# An Antibody Fv Against a DUF3303 Protein

Our target was a DUF3303 domain-containing protein from Cyanobacteriota: MTFYELIWRGEGCGDAADLEEALAFFQELKPKTMDWQAVCADPQYSPTIRRYTSFEAFLDNEDEVETIHPSADLLQRFAPEGPDA

We started from this Fv, with each chain numbered sequentially: VH: EVQLVESGGGLVQPGGSLRLSCAASGFTLIFKWMNWVRQAPGKGLEWVGEIISHRGGPTTHYAESVKGRFTISRDDSKNSLYLQMNSLKTEDTAVYYCARLKVKLPLPGLPNIDGSPWGQGTTVTVSS VL: DIVMTQTPLSLSVTPGQPASISCKSSQSLLYGSGRNFLNWVLQKPGQSPQRLIYEASNRDSGVPDRFSGSGSGTDFTLKISRVEAEDVGVYYCMQYSSGITFGQGTKLEIK

Folding the sequences together gives this model.
Amino acid sequence: MTFYELIWRGEGCGDAADLEEALAFFQELKPKTMDWQAVCADPQYSPTIRRYTSFEAFLDNEDEVETIHPSADLLQRFAPEGPDA
Amino acid sequence: EVQLVESGGGLVQPGGSLRLSCAASGFTLIFKWMNWVRQAPGKGLEWVGEIISHRGGPTTHYAESVKGRFTISRDDSKNSLYLQMNSLKTEDTAVYYCARLKVKLPLPGLPNIDGSPWGQGTTVTVSS
Amino acid sequence: DIVMTQTPLSLSVTPGQPASISCKSSQSLLYGSGRNFLNWVLQKPGQSPQRLIYEASNRDSGVPDRFSGSGSGTDFTLKISRVEAEDVGVYYCMQYSSGITFGQGTKLEIK
Repeated sequence: MTFYELIWRGEGCGDAADLEEALAFFQELKPKTMDWQAVCADPQYSPTIRRYTSFEAFLDNEDEVETIHPSADLLQRFAPEGPDA
Repeated sequence: EVQLVESGGGLVQPGGSLRLSCAASGFTLIFKWMNWVRQAPGKGLEWVGEIISHRGGPTTHYAESVKGRFTISRDDSKNSLYLQMNSLKTEDTAVYYCARLKVKLPLPGLPNIDGSPWGQGTTVTVSS
Repeated sequence: DIVMTQTPLSLSVTPGQPASISCKSSQSLLYGSGRNFLNWVLQKPGQSPQRLIYEASNRDSGVPDRFSGSGSGTDFTLKISRVEAEDVGVYYCMQYSSGITFGQGTKLEIK
């Protein structure tokens, strides 16, 4: 089962089962005072996703199969509309 | 500031039980590998076990010398790590440290991750 | 189980001279991304251990430039370019590729 490691501020901070869940997770971490353009421009945040073939692959220190650096535009498209987040 | 503080050590007879605690501050334990490491008097460091929490629940691994006797757990609401030690033997006598040992750099040039904190240790003596 | 072997186990050094500690693993610690899952840890007398080097060659914050880690795969080296009195203690290499294993330790003393 595909495993997504979620990285925020240079540390692993959670996991997800798919990319949509990963992008939604970052919405909960974003400072209210910043838009995604500002967050992605500031290297201290660096939202990053590593995909592994499985949780076991992650545990065994196998290399990730993909590293995803979501763009501000991509993150904005997953931002909740209004208070329904 | 990142800190780990162990407690719960003491004197116990062989066959007894003891529960160690490790309080973390300055970071959350969620999705972090946390470890127990011990050091017998005058000896080197010996890994005891590890725990990580993820969406599927906690995952633990143990050194062969403690499997079946020791259990690592955590309480996220207290940001605390525990080591339950059962069926203690004299060879379990050691200073016990909690520590964050595994850190992978996510990307080149990212901010420096705070050091791998170790607690000050708590002493367990197993003696008749 | 990965075995970590350190040499020497004891080292006595005149202040200002270099020191070198070898660590060998029974299996490769190198992965496809170029990462080596090896740390160096120092325990000073009467203190808790502290990490010096992570992923074979990266110094932790606050670790002096005289410390350097090198090597890849199965052979790793910690070097101190000029030993100072504050460097005394026991140095451990530590693998975290499969489980966690420490080397036996190398005691560094000042002559």

Every structure and every effect on binding here was predicted by computation, not measured.

## The heavy-chain loops

Our first mutant was heavy-chain W33->F/K102->R. W33 rested against target L59, while K102 had no lasting partner. The result was a predicted gain, and this became the parent. F33 reached target F58 as well as L59, and R102 hydrogen-bonded to N61 and the L59 backbone, although two backbone bonds to target R50 disappeared. Either mutation could have helped.

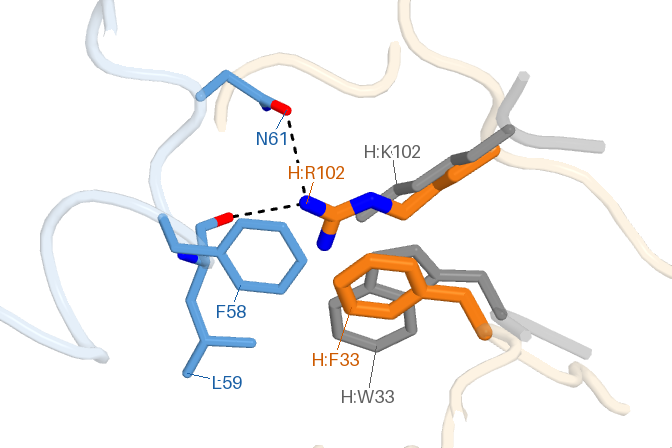
Heavy-chain W33->F/K102->R near target F58, L59 and N61, with old side chains gray, new ones orange and target residues blue. In every panel, a dashed line is a polar contact in that particular model; the text follows the consensus of the predictions, so the two can differ.

Next came heavy-chain K32->N/H54->F, where K32 lay against target E11 and H54 against target F55. A large loss was predicted. The antibody could not be placed reliably, so no contacts could explain why.

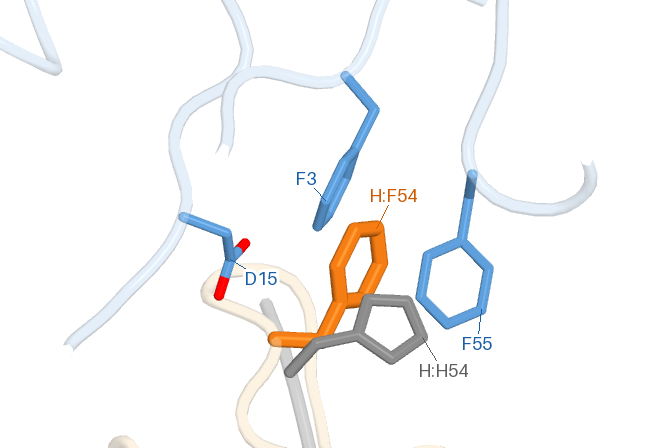
Heavy-chain H54->F near target F3, D15 and F55.

In heavy-chain I30->E/L110->T, the isoleucine had grazed target C13 and the leucine had met target G10. The prediction hardly moved, and we kept the parent. Both new residues only brushed those partners, suggesting that these positions contributed little.

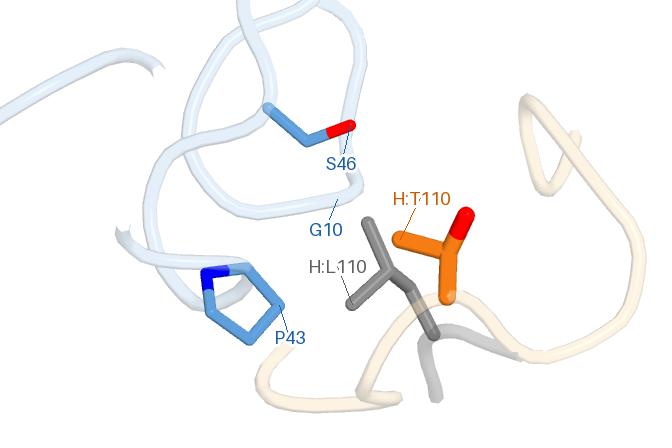
Heavy-chain L110->T near target G10, P43 and S46.

## The light chain at target N61 and D63

Light-chain Y31->R/G32->S changed a tyrosine lying on target N61 and a glycine skimming target D63. It brought a predicted gain and was carried forward. R31 hydrogen-bonded to the target backbone at D60 and N61, and S32 bonded to D63 through both backbone and hydroxyl. These additions plausibly outweighed a lost bond between heavy-chain R102 and target N61.

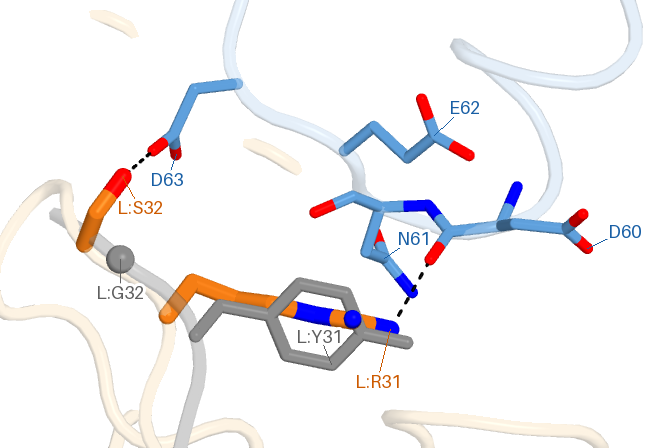
Light-chain Y31->R/G32->S beside target D60 through D63.

## Around target E11 and F55

Heavy-chain K32->N/H54->G/D114->Q altered the residues touching target E11 and F55, plus an aspartate close to the like charge of E11. The predicted loss was large. With no dependable model of the complex, we could not assign blame, though this was the second such result involving heavy-chain positions 32 and 54.

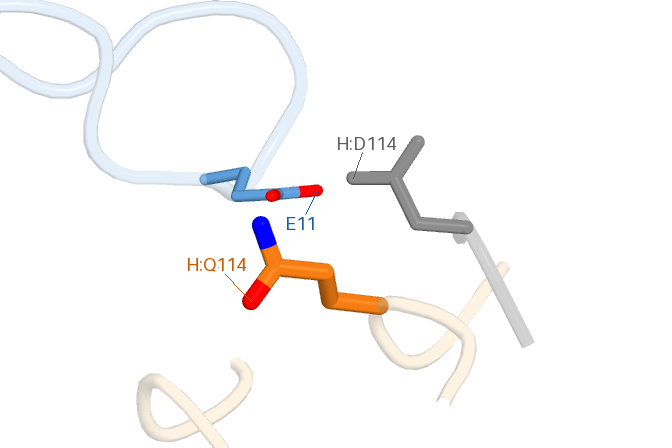
Heavy-chain D114->Q near target E11, with the mutant laid onto the parent's pose.

Before heavy-chain T59->I/I113->N, the threonine sat against target F55 and the isoleucine lightly touched target R9, G10 and E11. This mutant showed a predicted loss. Both new residues kept the same partners, so the contacts left the cause open.

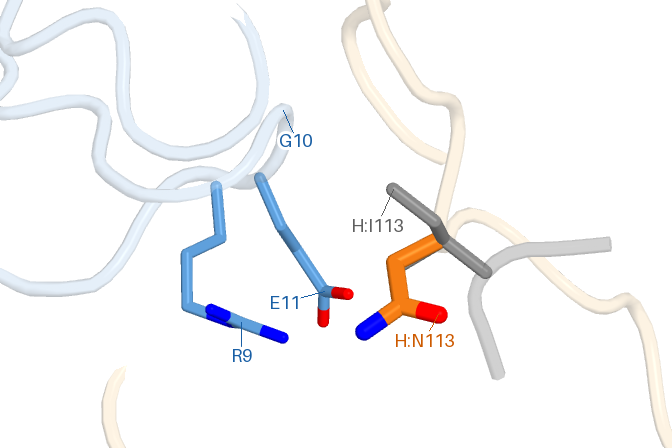
Heavy-chain I113->N beside target R9, G10 and E11.

We then had heavy-chain F31->R/H54->N. F31 nestled among target F3, E5, G12 through D15, and F58, while H54 touched target F55. A large predicted loss followed, and no reliable binding arrangement emerged. Arginine probably could not replace a flat ring in that pocket, although the histidine mutation may also have hurt.

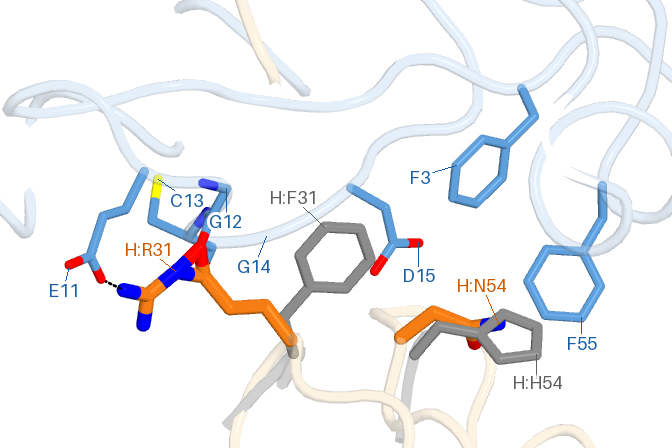
Heavy-chain F31->R/H54->N near target F3, E11 through D15, and F55.

## From target Y52 to the acidic loop

Heavy-chain K32->H/K104->R/I113->G replaced a lysine on target E11, a lysine hydrogen-bonded to target Y52, and the isoleucine grazing target R9 through E11. The outcome was a predicted loss. H32 hydrogen-bonded to E11, while R104 kept Y52 and added target F58 and a salt bridge to E5, but approached the target's positive R50. G113 only brushed G10. The cost could not be pinned on one mutation.

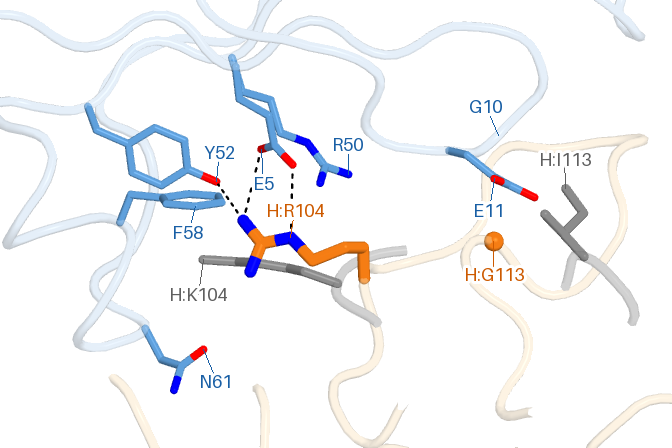
Heavy-chain K104->R/I113->G near target E5, G10, R50, Y52 and F58.

In light-chain R31->K/F37->L, both old residues touched target N61, and the arginine also bonded to the D60 and N61 backbone. Predicted binding was essentially unchanged, so the parent stayed. K31 and L37 still met N61. The backbone bonds vanished, perhaps offset by heavy-chain R102 bonding to target N61 and light-chain R35 pairing with target D63.

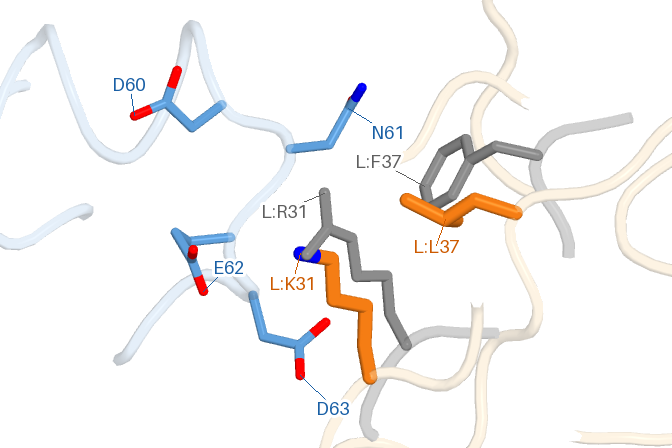
Light-chain R31->K/F37->L beside target D60 through D63.

Heavy-chain K104->E came with light-chain R31->L/S32->T. The old residues hydrogen-bonded to target Y52, the D60 and N61 backbone, and D63, respectively. We saw a large predicted loss. T32 kept its bonds, L31 kept only packing, and E104 left Y52 for the target's G12 backbone. Removing two positive charges and adding a negative one probably suited this acidic surface poorly.

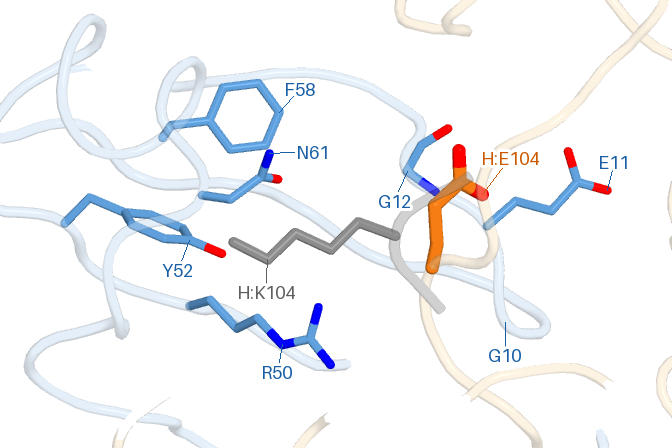
Heavy-chain K104->E near target E11, G12, R50 and Y52.

Heavy-chain K104->R/D114->Q changed the lysine bonded to target Y52 and the aspartate near target E11. This earned a predicted gain and became the parent. R104 hydrogen-bonded to target Y52, N61 and the E62 backbone and formed a salt bridge with E64, despite nearby R50. Q114 settled against E11. Arginine's extra hydrogen-bond donors and the relief of acid repulsion may both have helped.

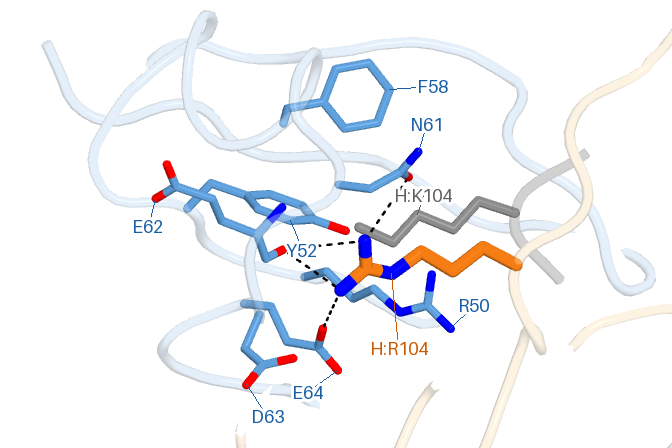
Heavy-chain K104->R near target R50, Y52, N61, E62 and E64.

## The pocket beside target G14

In heavy-chain F31->Q/R55->N/N112->W, F31 had occupied its pocket, R55 had lain along target D15 and A16 with a salt bridge to E21, and N112 had lacked a stable partner. The prediction was a large loss. Q31 reached only target C13, G14 and D15, N55 held only D15, and W112 found no lasting contact. The emptier pocket and missing salt bridge were both likely costs.

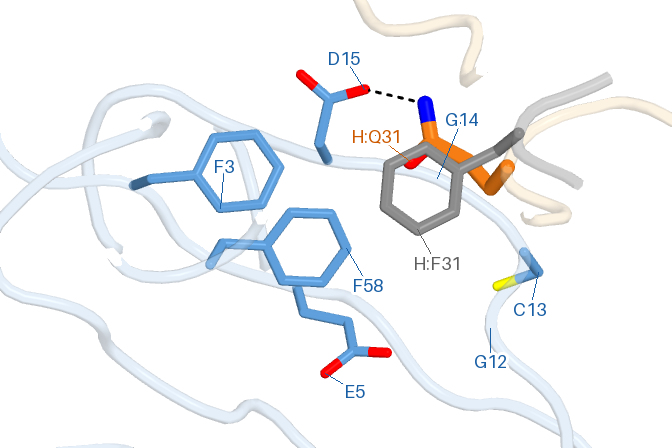
Heavy-chain F31->Q among target F3, E5, G12 through D15, and F58.

## Target R50 and its acidic neighbors

Heavy-chain K32->N/L105->K was combined with light-chain Y96->L. K32 formed a salt bridge with target E11, while L105 and Y96 bonded through their backbones to target R50 and N61. Here too the predicted loss was large. Both backbone bonds survived, and K105 paired with target E64, but heavy-chain R104 traded E64 for E5 and N32 lost steady contact. K32->N was a suspect, having now appeared in three large losses, though never alone.

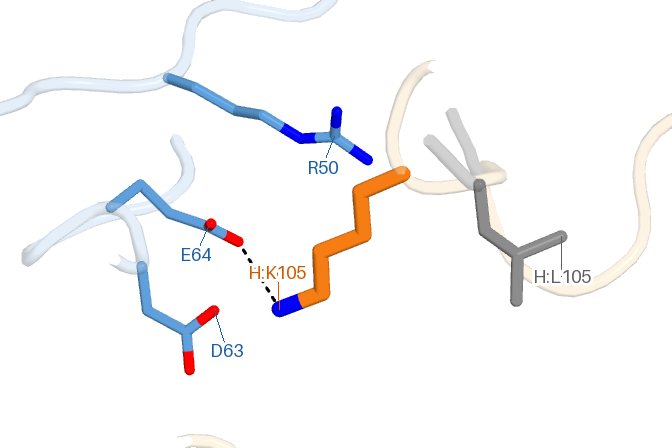
Heavy-chain L105->K near target R50, D63 and E64.

Heavy-chain L105->K then came with light-chain R31->Y/F37->L. L105 had its backbone bond to target R50; both light-chain residues touched target N61, with R31 also meeting D63 and bonding to the D60 and N61 backbone. A predicted gain made this the parent. K105 lay along R50 and formed salt bridges with target D63 and E64, while Y31 and L37 simply rested on N61. The charge pairing plausibly outweighed the lost hydrogen bonds, but no mutant isolated it.

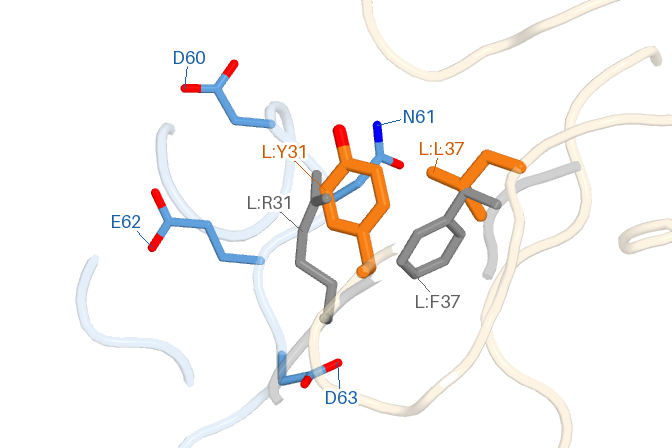
Light-chain R31->Y/F37->L beside target D60 through D63.

## Target D15 and E21

Heavy-chain K32->I/R55->N replaced a lysine now bonded to the target's G12 backbone and the arginine spanning target D15, A16 and E21. It produced a large predicted loss. I32 merely skimmed G12, and N55 held D15 alone. Once more, giving up two positive charges probably hurt against this acidic target.

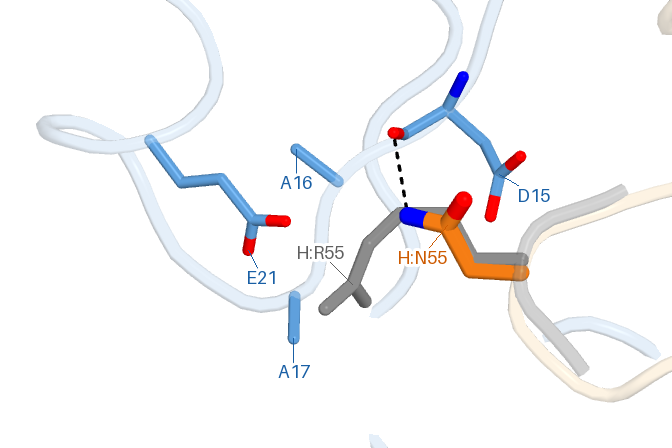
Heavy-chain R55->N near target D15, A16, A17 and E21.

Heavy-chain R55->Y/L110->F changed the arginine paired with target E21 and a leucine grazing target P43 and S46. A loss was predicted. Both rings found more surface, Y55 on target F3 and D15 through A17, and F110 on target R9, G10, Q44 and S46. That apparently did not repay losing the salt bridge and the contacts of heavy-chain I113 and Q114 with target E11.

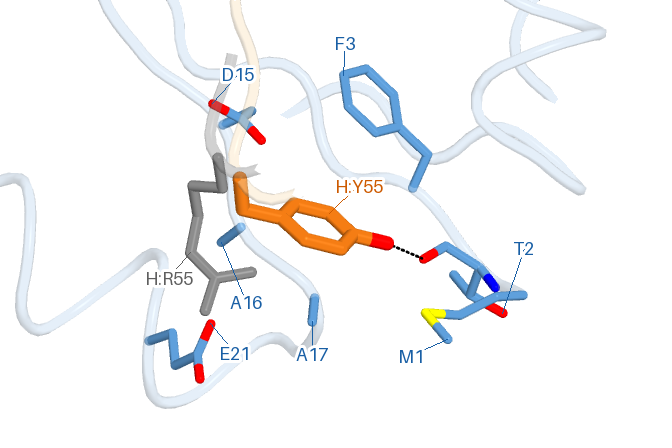
Heavy-chain R55->Y near target F3, D15 through A17, and E21.

Heavy-chain R55->F was joined by light-chain Y31->H/Y96->V. R55 paired with target E21, Y31 lay on target N61, and the Y96 backbone bonded to N61. This gave a large predicted loss. F55 spread over target M1, F3 and D15 through A17, and H31 bonded to the N61 backbone. The likely costs were the missing salt bridge and the loosened hold of light-chain V96 and L37 on N61.

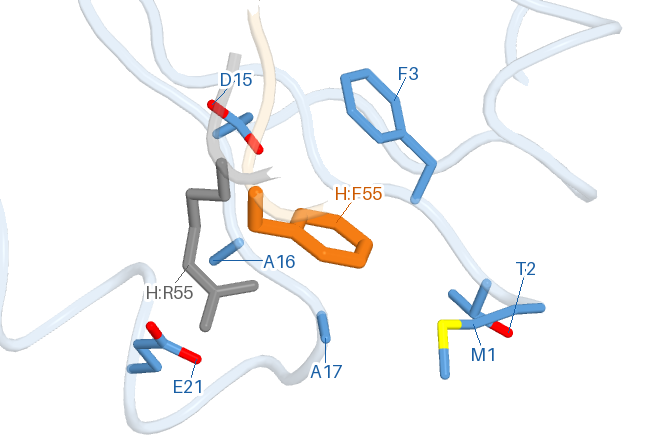
Heavy-chain R55->F near target M1, F3, D15 through A17, and E21.

## The whole interface

The best design carried heavy-chain W33->F/K102->R/K104->R/L105->K/D114->Q and light-chain G32->S/F37->L, a large predicted gain over the start: VH: EVQLVESGGGLVQPGGSLRLSCAASGFTLIFKFMNWVRQAPGKGLEWVGEIISHRGGPTTHYAESVKGRFTISRDDSKNSLYLQMNSLKTEDTAVYYCARLRVRKPLPGLPNIQGSPWGQGTTVTVSS VL: DIVMTQTPLSLSVTPGQPASISCKSSQSLLYSSGRNLLNWVLQKPGQSPQRLIYEASNRDSGVPDRFSGSGSGTDFTLKISRVEAEDVGVYYCMQYSSGITFGQGTKLEIK

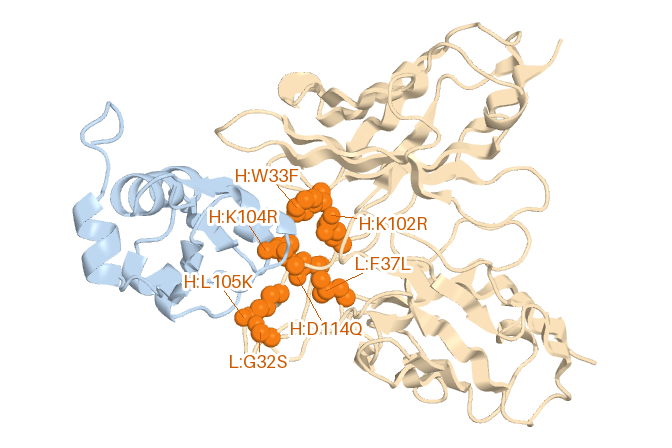
The final complex, with the target pale blue, the binder pale orange and side chains that differ from the start as orange spheres.

So what did this target want? On the heavy chain, the predictions favored aromatic rings at F31, in the pocket beside target G14, and at F33, against target F58 and L59. Around these they favored positive side chains: K32 near target E11 and G12, R55 at E21, R104 at E5 and Y52, and K105 at D63 and E64. Neutral heavy-chain Q114 sat beside target E11, which also paired with the unmutated heavy-chain R100.

On the light chain, they favored small hydrogen-bonding residues, S32 and S33, at target D63, and keeping Y96 at target N61. Light-chain position 31 accepted tyrosine, arginine or lysine, and position 37 phenylalanine or leucine.

Because mutations always came in groups, these preferences remained inferences. The predictions argued against polar replacements for heavy-chain F31, an acid at heavy-chain 104, replacing heavy-chain K32 or H54, and trading the heavy-chain R55 salt bridge for aromatic packing.